The starting design is a 68-residue helical minibinder that lays its first and third helices against a GyrI-like domain-containing protein from Eggerthella.

Target sequence: MGYEVRVEQTAKRVVYGVGMASNDRMLARDIDRLAKVRAEAADASAGTTVPLFVISHAYDSSTGDCELFVGGEAEADGLERFAIPAGAYARIELAPALRALWGASVGKAKRWLYTTWLPTSGYVALNLEYEHHTEKTLGRRPRVDLLFAIEKTQAEGTCR

Starting binder: DDEFYELENLAADVVDGLTDGSVSASEAREILREIFEAAGGDDERAQELFRELLRELAELEEEEEEEQ

Structure prediction before any mutation:
Amino acid sequence: MGYEVRVEQTAKRVVYGVGMASNDRMLARDIDRLAKVRAEAADASAGTTVPLFVISHAYDSSTGDCELFVGGEAEADGLERFAIPAGAYARIELAPALRALWGASVGKAKRWLYTTWLPTSGYVALNLEYEHHTEKTLGRRPRVDLLFAIEKTQAEGTCR
Amino acid sequence: DDEFYELENLAADVVDGLTDGSVSASEAREILREIFEAAGGDDERAQELFRELLRELAELEEEEEEEQ
């Protein structure tokens, strides 16, 4: 079973939020915690929190450790600035059927991308990825975009 | 902790079947019950997750009936 991957060029985007060290086991809980902290600092109701960016970077595949940052567009006191770099991104649109398994569904798609798609894609990962929550994420049949920072390999252009 | 993480991953395979339509909500319930009985045991986190999944599956079944 695979996912449809689109490769896109994306402009730099600055977001404002909060971060912490996290890992595969705690990621869903830590995301939830940071989303609440950000919404409170931004003086936003929970229902007005899109677009939201759930960013993971500095990922260590041997331990599952990463740096987590949850941010949005609104600047406010107590929020940190994070710059999502411009560049090429692999994009997967995901529609988890069961909300209680959101984190596991996202994690499964991530593992597939790194272990199955990336090795034969002609790209290397730049160790930054994020969920992009939009109005589509708030619907009855929620959808979320997963974006993975990538760079074309220097394999003498043998992969197109 | 590793066991719960693995339990979530096994359950996520059922979600793939729901998403592409190869598994019905009724079939998903049976598969998840087997998974959680085998791996979840008396784990409180696993029991809570299973209850939430059953609630969502019931909602999906109601939506399917309304579309008919």

Every structure and outcome here is a computational prediction, and none is a laboratory measurement.

The binder gathers around a target loop containing Ala97, Leu98, Arg99, Ala100 and Leu101. Its Ala11, Val15 and Leu18 meet this loop from helix 1, and Leu49, Leu53, Glu56 and Leu57 from helix 3. Nearby, binder Asp13 and Asp16 form salt bridges with Lys108 on a target helix, while binder Tyr5 and Asn9 hydrogen-bond to target Arg111. Each mutant is made from, and compared with, the best design so far, called the incumbent.

## Mutant 1: A11S

A11S, in helix 1, brings a large predicted loss. Ala11 rests its methyl group against target Leu101, and with serine there the binder has no reliable placement. The added hydroxyl is small, but it probably pays a steep price for giving up water in a hydrophobic spot. The starting design remains the incumbent.

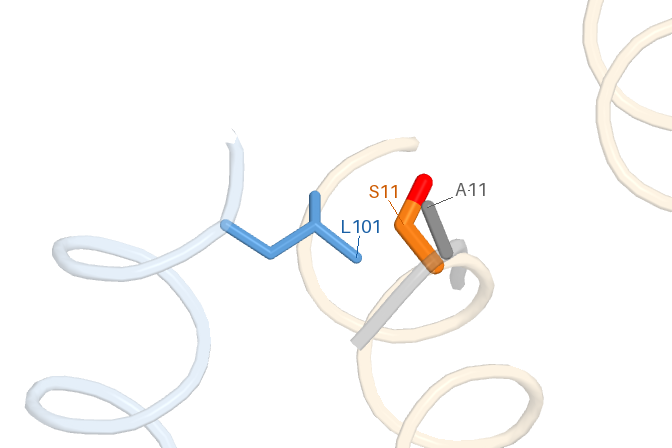
A11S beside target Leu101, with the old side chain in gray, the new one in orange and the target in blue. Throughout, dashed lines are the polar contacts of just the one model drawn; a bond that most other predictions lack is treated as absent in the text.

## Mutant 2: D16E

With D16E, in helix 1, the modelled interaction gets stronger. Aspartate and glutamate both form a salt bridge with target Lys108, so the type of contact is unchanged. Glutamate's extra methylene may let the charges meet in a more comfortable geometry. This mutant becomes the incumbent.

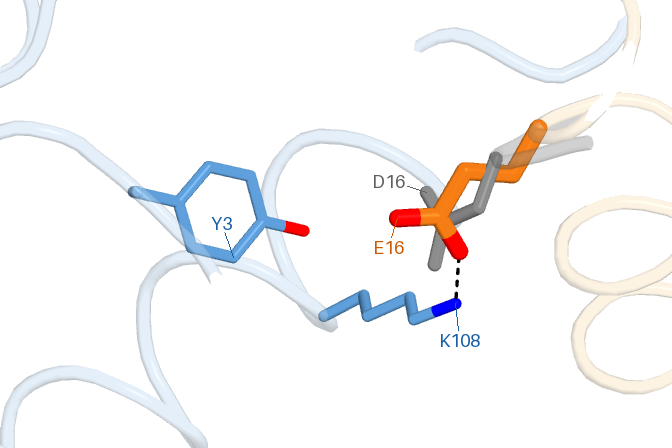
D16E with target Tyr3 and Lys108.

## Mutant 3: E8I

E8I, in helix 1, decreases predicted affinity. Either side chain only grazes target Leu101 and Ala104, so isoleucine seems to find little hydrophobic surface to cover. Elsewhere, binder Leu53 gains contact with target Ala100, but binder Tyr5 loses its hydrogen bond to Arg111 and binder Glu63 its salt bridge to Arg140. Those losses may outweigh the new packing, and Glu8 stays.

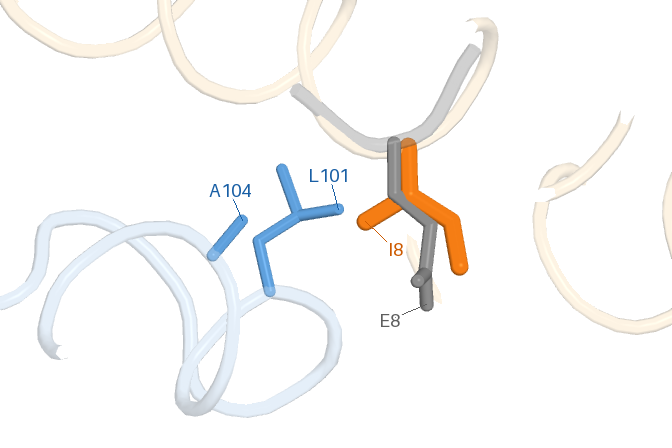
E8I near target Leu101 and Ala104.

## Mutant 4: L57G

L57G, in helix 3, makes the modelled interaction much weaker. Leu57 lies against target Leu98, whereas the mutant cannot be positioned with confidence. Glycine both removes the packing side chain and tends to loosen a helix, and either effect could be responsible. Leu57 is retained.

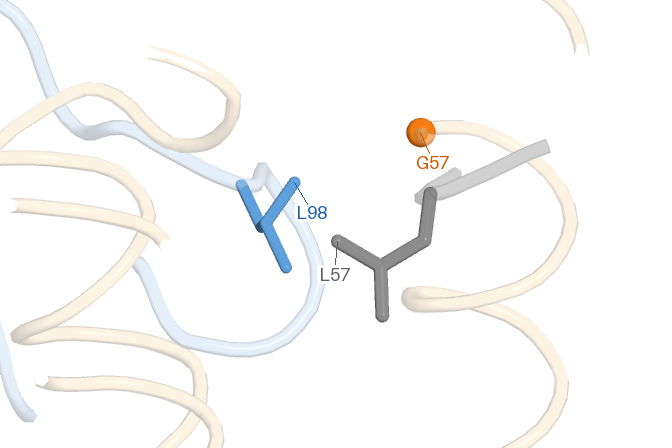
L57G laid onto the incumbent's pose, with target Leu98.

## Mutant 5: A12L, V15A and E63W

Combining A12L and V15A in helix 1 with E63W in helix 3 gives a predicted gain. Where Ala12 touches only target Ala104, Leu12 also reaches Ser105 and Lys108. Shrinking Val15 to alanine keeps target Leu98 but gives up Ala97 and Leu101. Trp63 replaces salt bridges to target Arg140 and Arg141 with packing against Arg140.

Binder Thr19 also gains a hydrogen bond to the backbone of target Ala95, and Leu53 reaches target Ala100, while binder Asp2, Tyr5 and Asp13 lose polar contacts. Broader packing plausibly pays for these losses, though this comparison cannot credit any one mutation. All three pass into the new incumbent.

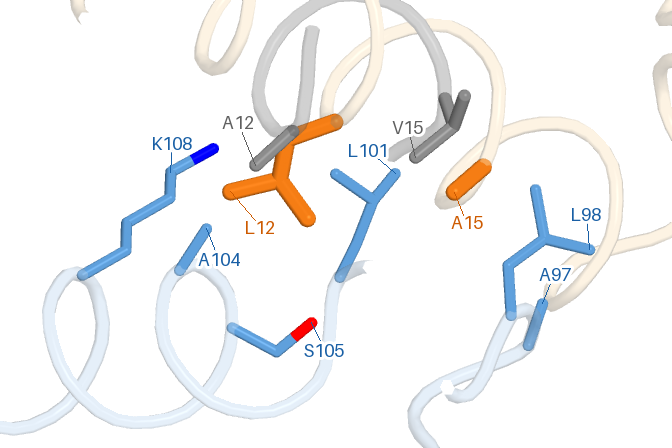
A12L and V15A with target Ala97, Leu98, Leu101, Ala104, Ser105 and Lys108.

## Mutant 6: L53P

After L53P, in helix 3, predicted affinity decreases sharply. Leu53 nestles among target Leu98, Ala100 and Leu101, and no dependable binding arrangement emerges with proline. Lacking the backbone hydrogen that a helix needs, proline probably distorts helix 3 as well as removing this packing. The incumbent stands.

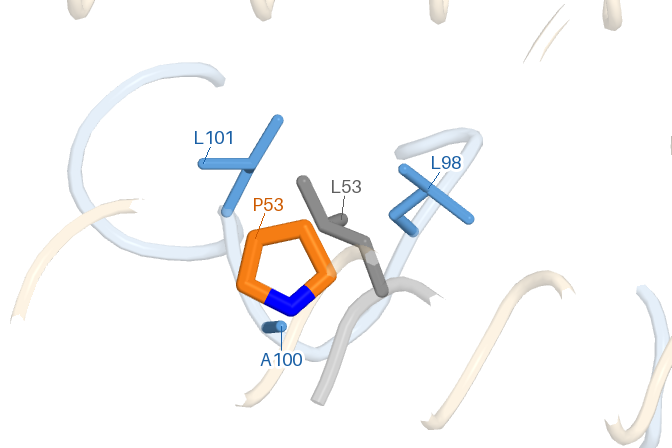
L53P with target Leu98, Ala100 and Leu101.

## Mutant 7: E56A

The helix 3 mutation E56A produces a large predicted loss. Glu56 lies along target Leu98 and Arg99 and hydrogen-bonds to the backbone of Arg99 and Ala100. Alanine cannot make those bonds and merely brushes Leu98.

Binder Leu18, Thr19 and Leu49 also lose contacts with the loop, which suggests that Glu56 holds it in register. New contacts from binder Trp63 to target Arg141 and from binder Glu66 to target Arg140 do not compensate, so Glu56 stays.

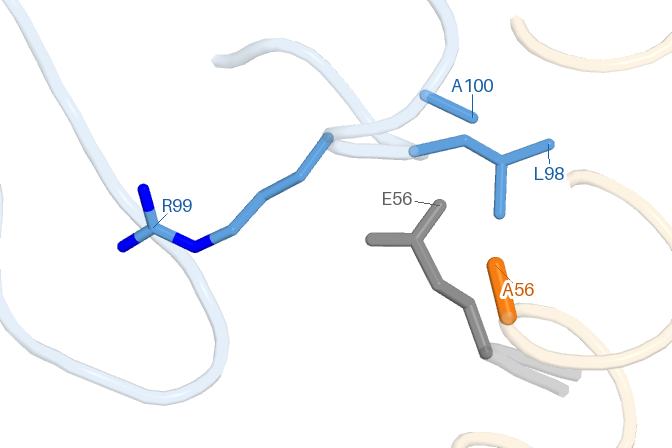
E56A beside target Leu98, Arg99 and Ala100.

## Mutant 8: E59V

E59V, in helix 3, increases predicted affinity. Neither residue makes a lasting contact with the target, so direct packing does not explain the result. Binder Glu66 does gain a salt bridge to target Arg140, perhaps through a small adjustment near the end of the helix. Val59 is carried forward in the new incumbent.

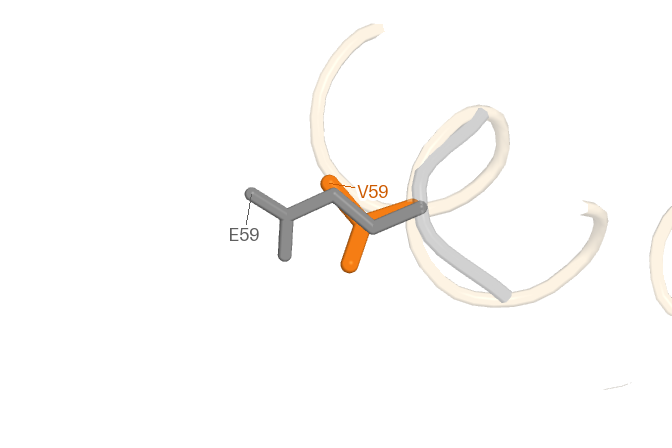
E59V, with no target residue close enough to be drawn.

## Mutant 9: W63E

When W63E restores the original helix 3 residue, the modelled interaction gets weaker. Glu63 still touches target Arg140 and adds a salt bridge to it, but binder Glu66 loses its own bridge to that arginine. Two glutamates may compete for one partner, whereas an aromatic ring can lie against arginine and leave its charge available. Trp63 is kept, now supported by a single-mutation comparison.

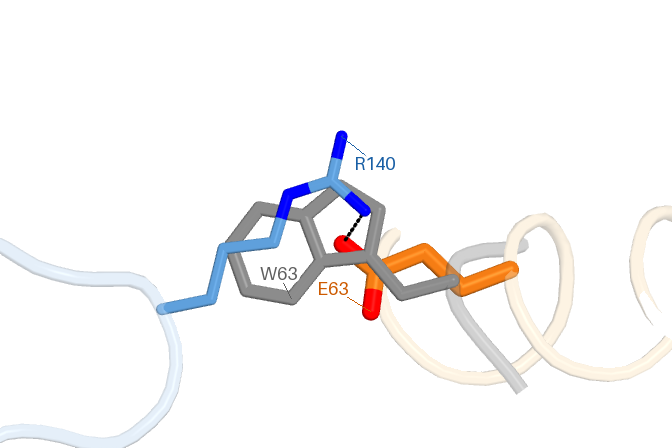
W63E beside target Arg140.

## Mutant 10: L12K

For L12K, in helix 1, the result is a large predicted loss. Lysine keeps leucine's contacts with target Ala104 and Lys108, but loses Ser105 and brings a positive charge close to Arg111. Binder Leu49 also parts from target Ala100. Repulsion from this basic face of the target helix is the likely cause, and Leu12 remains.

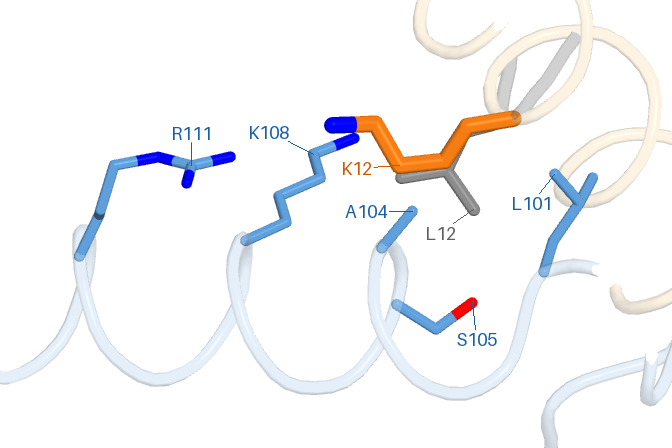
L12K with target Leu101, Ala104, Ser105, Lys108 and Arg111.

## Mutant 11: A11N, D13L and E56R

A11N and D13L in helix 1, together with E56R in helix 3, greatly decrease predicted affinity. The binder's placement becomes uncertain. Asparagine puts a larger, polar group where Ala11 meets target Leu101, and arginine cannot accept the backbone hydrogen bonds that Glu56 does. Asp13 only skims target Lys108. Earlier mutants make positions 11 and 56 the likelier causes, but the effects cannot be separated. None of the three is kept.

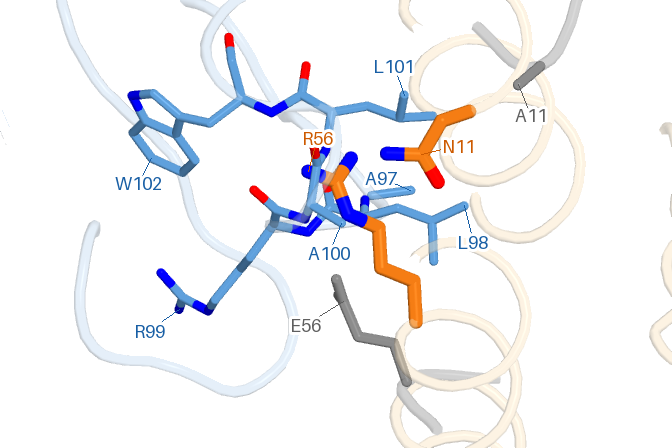
E56R and A11N laid onto the incumbent's pose, with target residues Ala97 through Trp102.

## Mutant 12: D2A

D2A, at the start of helix 1, leaves predicted affinity about the same. Asp2 pairs with target Arg25 in the starting design, but that bridge is already absent from the incumbent, and alanine finds no stable partner either. There is apparently little to lose here, and the incumbent is unchanged.

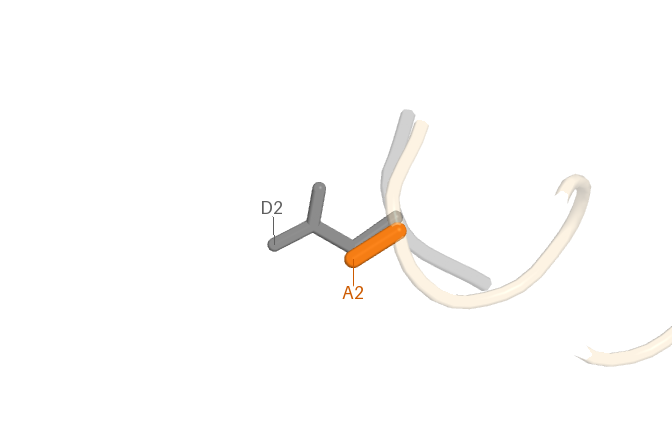
D2A, with no target residue near enough to show.

## Mutant 13: A15Y, L53A and E56V

With A15Y in helix 1 and L53A and E56V in helix 3, the modelled interaction gets far weaker. All three original residues touch target Leu98, and the mutant has no convincing bound position. Tyrosine may crowd the loop, alanine offers less hydrophobic surface than leucine, and valine cannot supply glutamate's hydrogen bonds. Any of these could contribute, and the set is dropped.

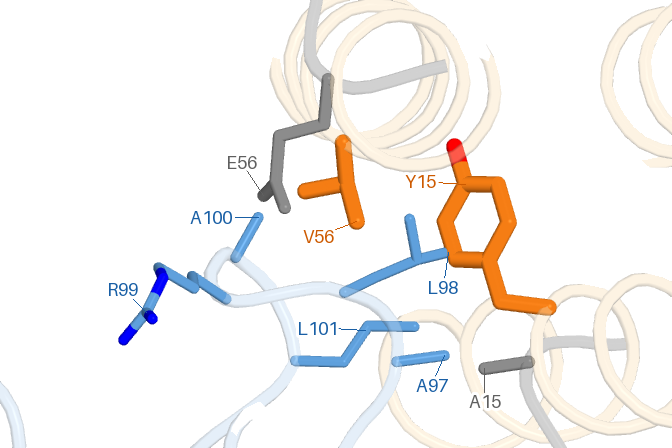
E56V and A15Y laid onto the incumbent's pose, with target residues Ala97 through Leu101.

## Mutant 14: L49D, E56K and L60F

Three helix 3 mutations, L49D, E56K and L60F, add up to a large predicted loss. The complex is too uncertain for new contacts to be read. Aspartate introduces charge where Leu49 covers target Ala100 and Leu101, lysine removes the hydrogen-bond acceptor at position 56, and phenylalanine adds bulk where Leu60 lightly touches target Ala97 and Leu98. Their individual shares are unknown, and the incumbent holds.

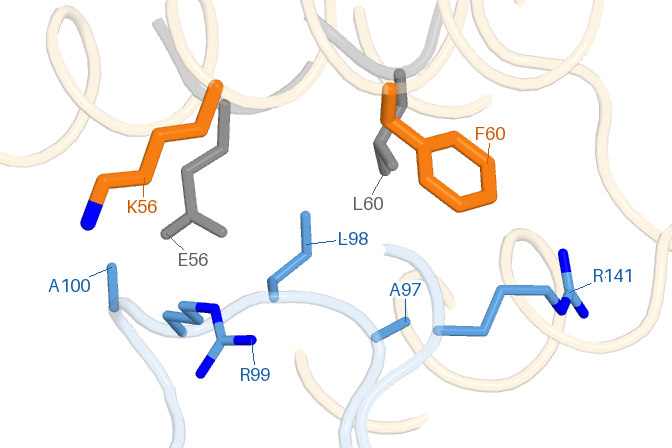
E56K and L60F laid onto the incumbent's pose, with target Ala97 through Ala100 and Arg141.

## Mutant 15: L12F

L12F, in helix 1, weakens the modelled interaction. Phenylalanine reaches the same target residues as leucine: Ala104, Ser105 and Lys108. However, binder Leu18, Thr19 and Leu49 lose their respective contacts with target Ala97, Ala95 and Leu101. The bulkier ring may fit only by nudging the binder away from the loop, and Leu12 stays.

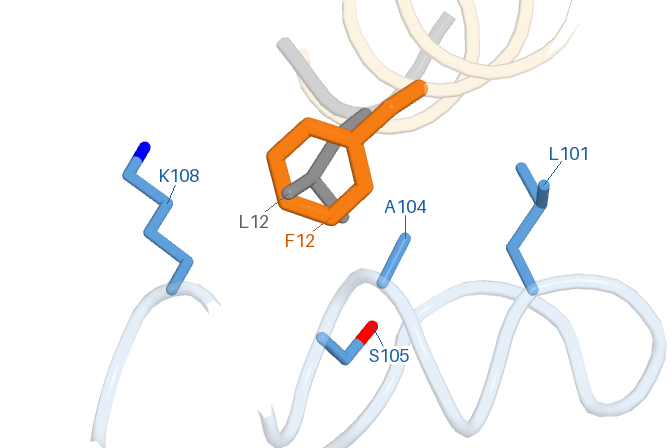
L12F with target Leu101, Ala104, Ser105 and Lys108.

## Mutant 16: A39M, E62A and W63E

A39M in helix 2, joined by E62A and W63E in helix 3, causes a steep decrease in predicted affinity. Positions 39 and 62 have no persistent target contact before or after. Glu63 scarcely reaches target Arg140, where Trp63 packs, and binder Glu66 again loses its salt bridge. The loss exceeds that from W63E alone, so the other mutations probably contribute, though the contacts do not show how. None is adopted.

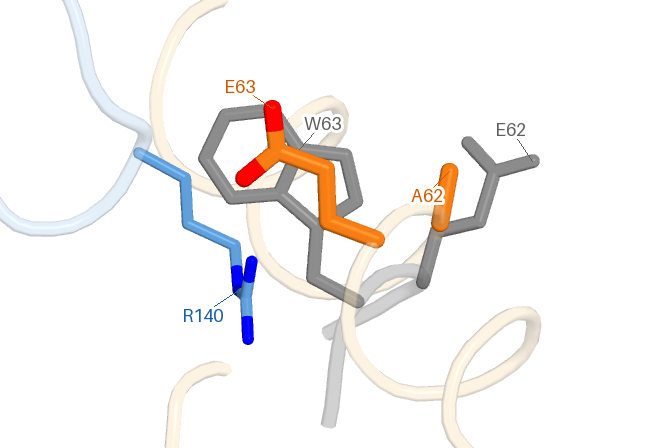
W63E and E62A with target Arg140.

## What the target wants

The best design overall is mutant 8, which carries A12L, V15A, D16E, E59V and E63W. It shows a large predicted gain over the start, and its interface is modelled with confidence.

Final binder: DDEFYELENLALDVAEGLTDGSVSASEAREILREIFEAAGGDDERAQELFRELLRELAVLEEWEEEEQ

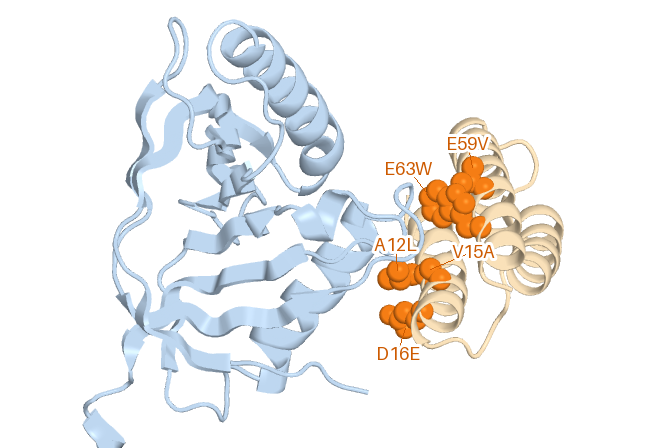
The final complex, with the target in pale blue, the binder in pale orange and side chains that differ from the start as orange spheres.

The predictions favor a nonpolar cradle around target Leu98 and Leu101, built from small alanines at binder positions 11 and 15 and leucines at 18, 49, 53 and 57. Glutamate at 56 appears to fasten this loop through its backbone, and binder Thr19 adds a hydrogen bond at target Ala95.

Against the target helix, they favor leucine at binder position 12 over lysine or phenylalanine, and glutamate over aspartate at 16 to pair with target Lys108. Target Arg140 is best served by tryptophan at 63 for packing and glutamate at 66 for charge. Valine at 59 seems to help indirectly.

The predictions argue against a polar group at position 11, positive charge near target Arg111, glycine or proline on the binding face of helix 3, and replacing Glu56. Nor is added hydrophobicity enough on its own, since at position 8 they prefer glutamate to isoleucine.